The target is a bacterial acyl carrier protein.

Target sequence: MFERLLKIIKETMPDADVSDADENSRLIEDLGFDSIGLMMLAMALEDEFGVRFTNSINFVTVKDVINYLEKHATK

Starting nanobody, numbered sequentially along the chain: QVQLQESGGGLVQPGGSLRLSCAASGLAVRGNDVSWYRQAPGKERELVATTNGRDGSIQYADSVKGRFTISRDNAKNTVSLQMNSLKPEDTAVYYCNLLHIYRGAWSFYWGQGTQVTVSS

Predicted starting complex, target first:
Amino acid sequence: MFERLLKIIKETMPDADVSDADENSRLIEDLGFDSIGLMMLAMALEDEFGVRFTNSINFVTVKDVINYLEKHATK
Amino acid sequence: QVQLQESGGGLVQPGGSLRLSCAASGLAVRGNDVSWYRQAPGKERELVATTNGRDGSIQYADSVKGRFTISRDNAKNTVSLQMNSLKPEDTAVYYCNLLHIYRGAWSFYWGQGTQVTVSS
């Protein structure tokens, strides 16, 4: 799961330095996502994992995203 | 709880106009990024227009520039998409999206979608 997610993060933000990324990395403060990047990441994740992001989702870190995907992914 | 409700979709002839509206509840549109996306059958969801809540900047997909206008009404807590000179290629379900960033956390909210059909 982490490697699949990291690949998509690299594709969404090619300029991001993810060499030290781990589950505790924060998407905005550590990985540098802006609002357009976050929307692109969300759509890419929906397509890759077969999920739909819905209300009441609150993501700060890579681990938050992994936890959501592990619970809801269909692919 | 945050909810987005799109309205204003329908059937229109080529060259016609529609105005979509996205009404938010539970969270203000002011200060948040609000976007319109669309998805045609068998295609990926694509960005149509976005308005940045921090600086008010606007981006449009190349395919809609000059024809569509996004605007926000903070008093009514809505965002609208004026669609002019509609083409059959604009046929899709249109979704409103709100991105909320607070203290380094981010949340996406999607509406249920409104169908736009451009056909003679």

Structures and binding changes alike are computational predictions, unconfirmed by measurement.

## Trial 1: A105S+F108P

In terms of predicted binding, A105S+F108P is neither a gain nor a loss relative to the starting nanobody, which remains the template (the best design so far). The substitutions add a hydroxyl and a backbone-restricting proline to CDR3. Neither design can be placed reliably on the target, so there are no contacts to compare.

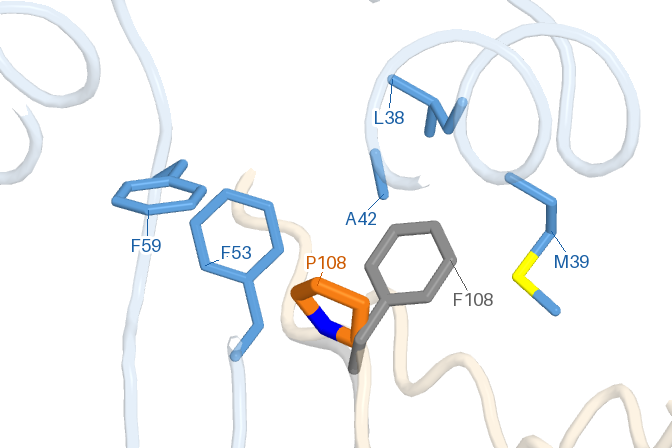
F108P near target Leu38, Met39, Ala42 and Phe53, with the old side chain gray, the new one orange and target residues blue. These views use one predicted model apiece and draw its polar contacts as dashes; the text goes by what most predictions agree on, which may be fewer bonds.

## Trial 2: D33T+F108L

The modelled interaction between the target and the D33T+F108L variant is essentially unaffected. Removing a CDR1 charge and trading a CDR3 ring for a branched side chain leaves the binding mode unresolved, and the template stays.

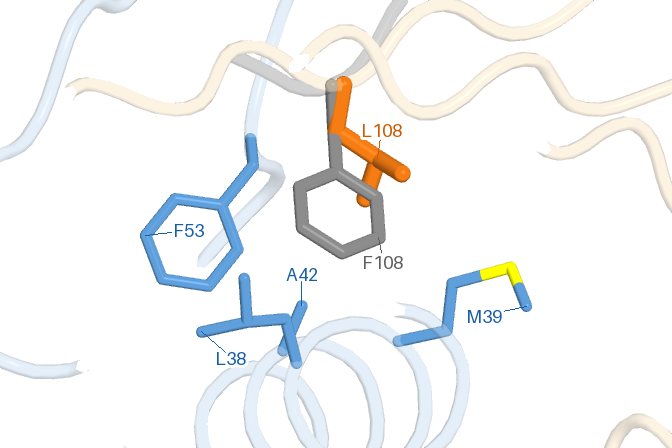
F108L near target Leu38, Met39, Ala42 and Phe53.

## Trial 3: D33G+G104D

The D33G+G104D variant is predicted to bind about as tightly as the template. The pair effectively moves a negative charge from CDR1 to CDR3. No dependable geometry emerges, and neither substitution is kept.

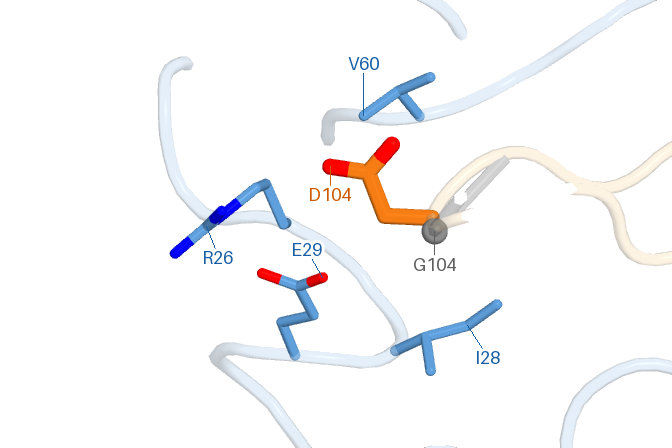
G104D near target Arg26, Ile28, Glu29 and Val60.

## Trial 4: D33N+G104F

D33N+G104F versus the template: weaker predicted binding. A bulky ring in place of glycine could restrict CDR3, but without a reliable complex the cause is unknown. The pair is dropped.

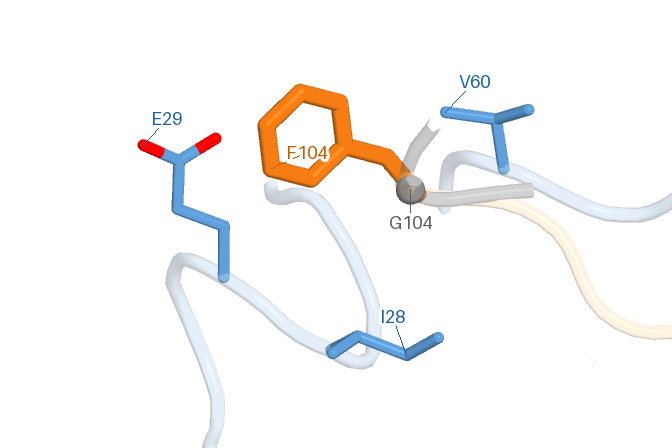
G104F near target Ile28, Glu29 and Val60.

## Trial 5: F108M+Y109F

F108M+Y109F amounts to a predicted improvement and becomes the template. The nanobody now has a well-defined position on the target. In CDR3, Met108 rests against the target's helical Met39 and Ala42, while Phe109 lies against Asn55 in a target loop.

Flexible methionine may fit the helix surface better than a rigid ring, and position 109 stays aromatic while shedding its hydroxyl. The trial does not separate these contributions.

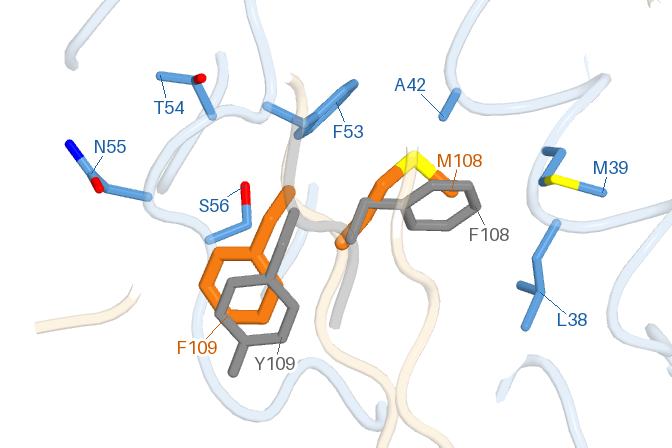
F108M+Y109F near target Met39, Ala42, Phe53, Asn55 and Ser56.

## Trial 6: N97M+A105W

N97M+A105W lowers predicted affinity and is not kept. In the template's CDR3, Asn97 grazes target Met39 and Ala105 sits against target Asn58. With both enlarged, the binding mode becomes uncertain again. Crowding by tryptophan is plausible, though methionine could also be responsible.

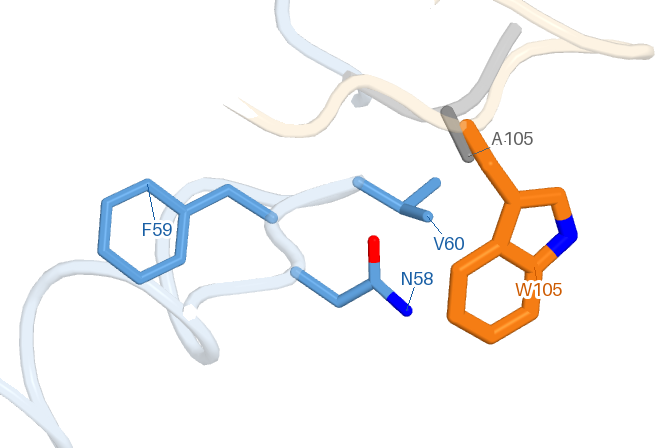
A105W near target Asn58, Phe59 and Val60.

## Trial 7: I58L+H100R

For computed binding, I58L+H100R is an improvement over the template, and both substitutions carry forward. Binder position 58, in CDR2, makes no consistent target contact before or after. In CDR3, the longer Arg100 just reaches target Asn58, whereas histidine had no stable partner.

Elsewhere, binder Met108, Phe109 and Trp110 gain contact with target Phe53, Ser56 and Thr54, respectively, while binder Trp106 leaves target Ile28. The benefit may therefore be indirect, through the way CDR3 settles along the target loop.

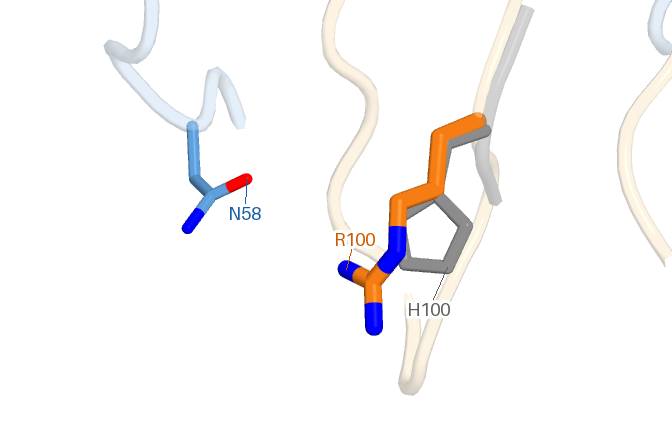
H100R near target Asn58.

## Trial 8: D33T+M108F

The predicted interaction with the D33T+M108F variant suffers greatly, so the template stays. Binder Asp33 hydrogen-bonds to target Ser35, whereas threonine only brushes that serine and target Met39. Binder Phe108 keeps methionine's partners and adds a backbone hydrogen bond with target Ser56.

Other contacts form too, but binder Ser107 loses its hydrogen bonds to target Ile57 and Asn58. The lost polar interactions may outweigh the gains.

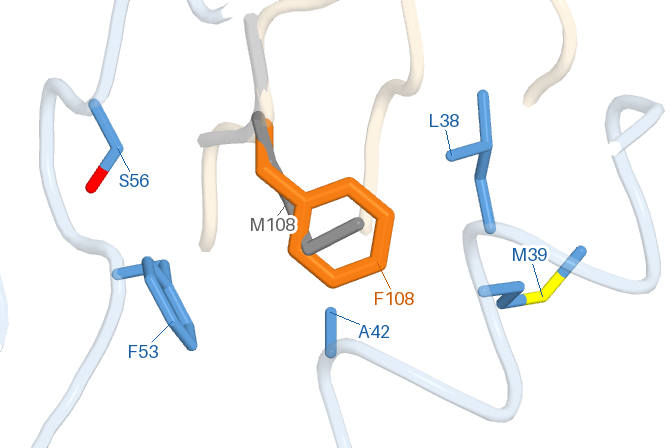
M108F near target Met39, Ala42, Phe53 and Ser56.

## Trial 9: N97L+A105L

The N97L+A105L variant is expected to bind far less tightly than the template and is discarded. Binder Asn97 lies against target Met39, and binder Ala105 skims target Ile28, Asn58, Phe59 and Val60. With two leucines, the complex is no longer reliably defined. Together with trial 6, this suggests that at least one of these positions cannot take a larger hydrophobic group.

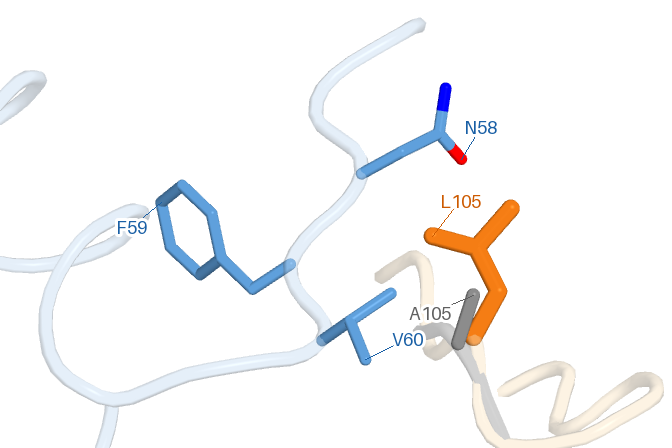
A105L near target Asn58, Phe59 and Val60.

## Trial 10: D33N+N52L

D33N+N52L versus the template: far stronger predicted binding, making this the new template. Binder Asn33 preserves the hydrogen bond to target Ser35 without aspartate's charge, which may suit this acidic target. In CDR2, Leu52 keeps a light contact with target Ser35 and also brushes the hydrophobic Ile36.

Binder Leu47 and Thr50 replace Tyr37 and Asn97 against target Met39, and binder Met108 reaches target Met43, although binder Ser107 loses its hydrogen bond to target Ile57. Better burial of the two target methionines may explain the gain. Neither substitution earns sole credit, and D33N was also part of the unfavorable pair in trial 4.

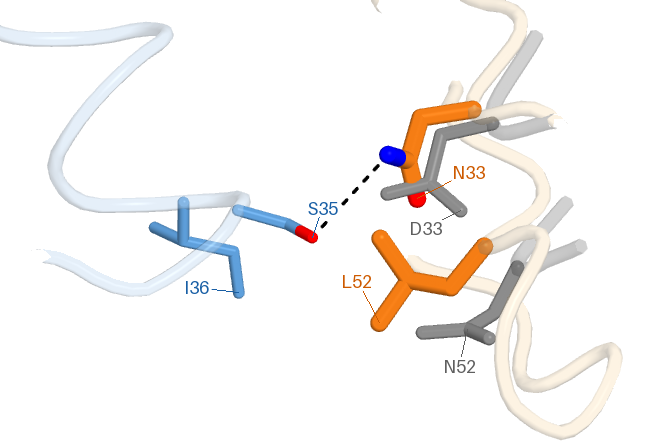
D33N+N52L near target Ser35 and Ile36.

## Trial 11: I101L+F109W

I101L+F109W amounts to a large predicted setback and is dropped. Binder Leu101 retains isoleucine's contacts with target Ser35 and Leu38, while binder Trp109 keeps target Asn55 but loses Ser56. Binder Leu47 also leaves target Met39, and binder Met108 and Trp110 leave target Met43. The altered side-chain shapes may shift the nanobody away from the helix.

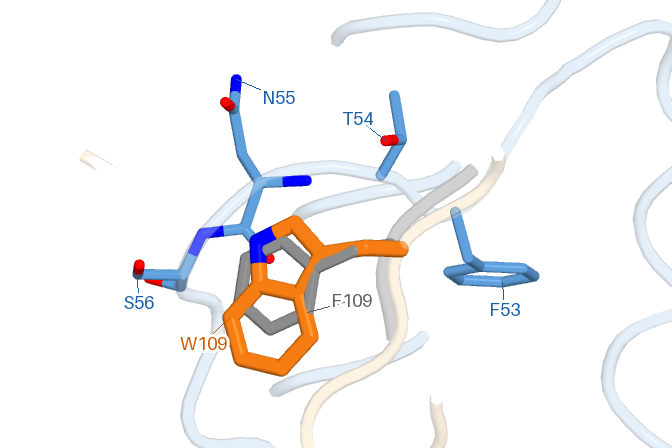
F109W near target Phe53, Thr54, Asn55 and Ser56.

## Trial 12: N33V+S35D

N33V+S35D sharply lowers computed affinity, leaving the template unchanged. Valine cannot reproduce the hydrogen bond from binder Asn33 to target Ser35. The binder's own Ser35, in CDR1, only grazes target Met39, whereas aspartate presses a charged side chain against it. Binder Leu47 and Thr50 both lose that methionine. The missing hydrogen bond and the charge beside a nonpolar surface are both plausible costs.

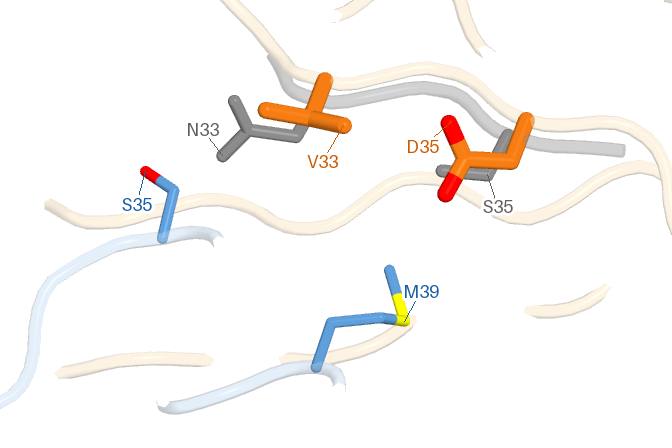
Binder N33V+S35D near target Ser35 and Met39.

## Trial 13: L99M+F109W

In terms of predicted binding, L99M+F109W is a long step backward from the template and is not kept. Methionine at binder position 99 trades leucine's contact with target Ser35 for Leu38 and Met39, while binder Leu47 loses target Met39. Binder Trp109 again lacks contact with target Ser56. This casts suspicion on the larger ring, although it is never tested alone.

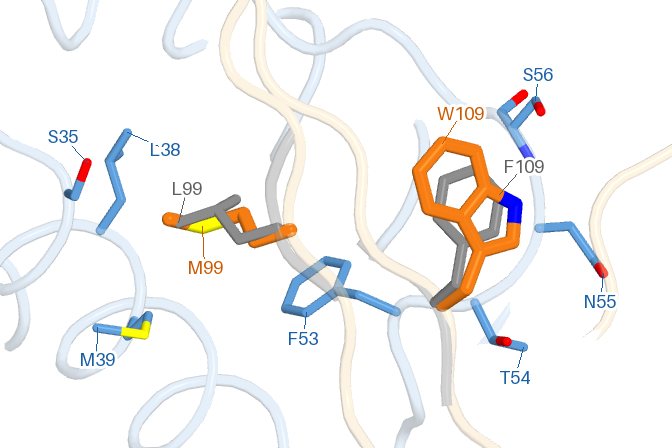
L99M+F109W near target Ser35, Leu38, Met39, Asn55 and Ser56.

## Trial 14: S107G+M108F

The modelled interaction with the S107G+M108F variant suffers severely, and the template stands. Binder Ser107 lightly contacts target Asn55, Ile57 and Asn58, of which glycine retains only Ile57. Binder Phe108 meets target Met39 instead of Met43 and loses the backbone hydrogen bond with target Asn55. Binder Leu47 and Thr50 come away from target Met39. The ring may displace them, or glycine may loosen CDR3.

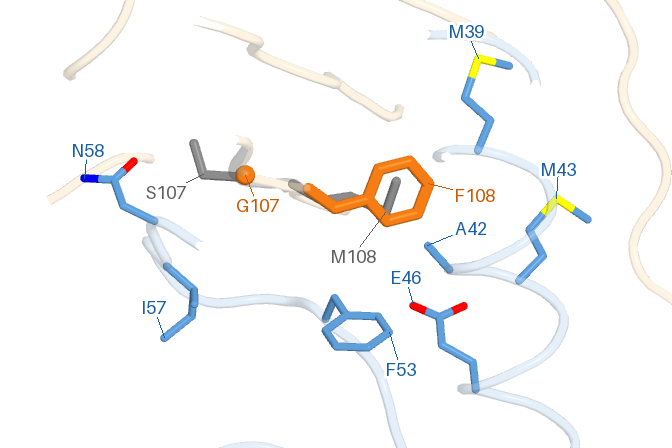
S107G+M108F near target Met39, Ala42, Met43, Phe53 and Ile57.

## Trial 15: R100S+G104H

The R100S+G104H variant is predicted to bind much less tightly than the template and is set aside. Binder Ser100 loses arginine's slight contact with target Asn58. Where binder Gly104 only skimmed the surface, histidine hydrogen-bonds to target Glu29 and leans on target Val60.

However, binder Leu47, Trp106 and Met108 lose target Met39, Phe53 and Met43, respectively. The new local contacts may come at the expense of more valuable hydrophobic ones.

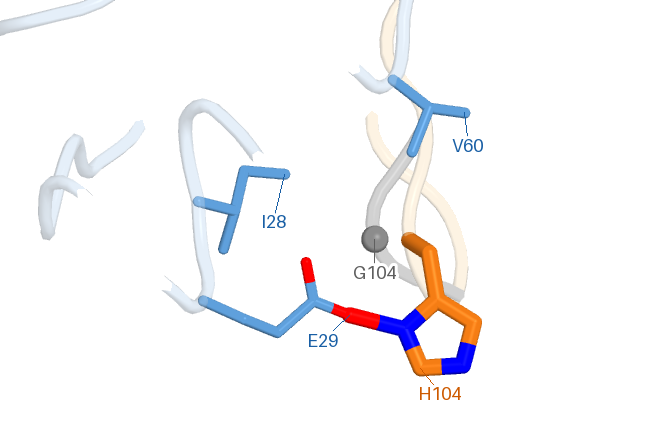
G104H near target Ile28, Glu29 and Val60.

## Trial 16: S35Q+S107N

S35Q+S107N versus the template: far weaker predicted binding, so neither is kept. Both amides engage more than the serines did, with binder Gln35 against target Met39 and binder Asn107 hydrogen-bonded to target Asn58. Yet binder Leu47 and Ala105 lose those same partners, and binder Met108 loses target Met43. The larger side chains appear to compete with existing contacts.

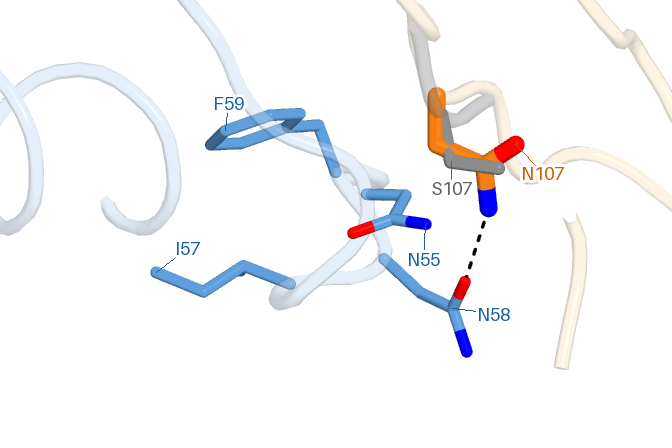
S107N near target Asn55, Ile57, Asn58 and Phe59.

## Trial 17: S35I+F109M

S35I+F109M is a major computed setback and is discarded. Binder Ile35 contacts target Met39 more fully than serine, while binder Met109 keeps target Asn55 but loses Ser56. Despite gains at binder Arg45 and Trp106, binder Met108 and Trp110 lose target Met43, and Trp110 loses its hydrogen bond to target Glu46. Added bulk at position 35 or the missing ring at 109 may unseat this region.

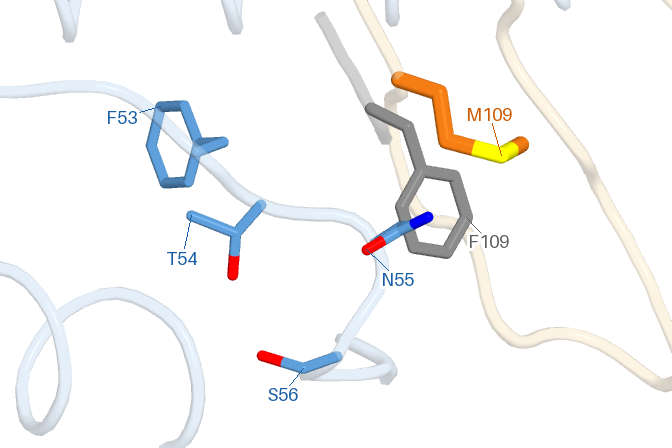
F109M near target Phe53, Thr54, Asn55 and Ser56.

## The resulting design and what the target favors

The best design is the trial 10 template, carrying D33N+N52L+I58L+H100R+F108M+Y109F. It is predicted to bind far better than the starting nanobody, with a well-defined interface.

Final sequence: QVQLQESGGGLVQPGGSLRLSCAASGLAVRGNNVSWYRQAPGKERELVATTLGRDGSLQYADSVKGRFTISRDNAKNTVSLQMNSLKPEDTAVYYCNLLRIYRGAWSMFWGQGTQVTVSS

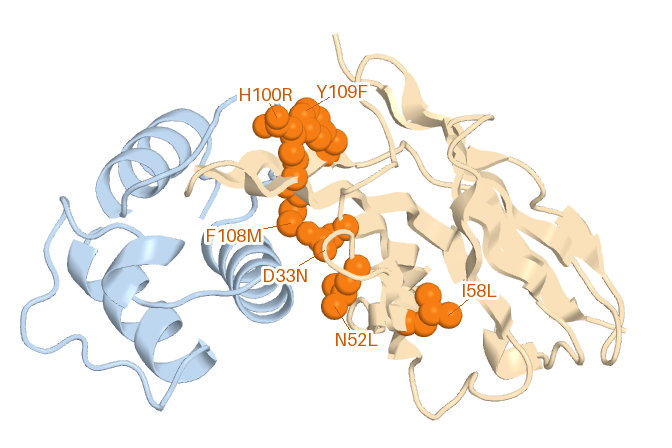
The whole final complex, with the target pale blue, the binder pale orange and side chains that differ from the start as orange spheres.

The predictions favor hydrophobic coverage of the target helix. Binder Leu47 and Thr50 cover target Met39, while binder Tyr37, Arg45, Met108 and Trp110 surround target Met43. Binder Trp106 nestles among target Leu27, Leu38, Phe53 and Phe59. Backbone hydrogen bonds from binder positions 106, 108 and 110 secure the target loop, and binder Arg45 forms salt bridges with target Glu46 and Asp47.

Because substitutions come in pairs, preferences at single positions are inferences. On the binder, the predictions favor a neutral hydrogen-bonding side chain at 33 alongside leucine at 52, flexible methionine at 108 alongside phenylalanine at 109, and Leu58 with Arg100. They favor keeping positions 35, 104, 105 and 107 small, and disfavor designs with tryptophan or methionine at 109 or phenylalanine restored at 108. Above all, they argue against gaining a local contact at the cost of the existing packing around target Met39 and Met43.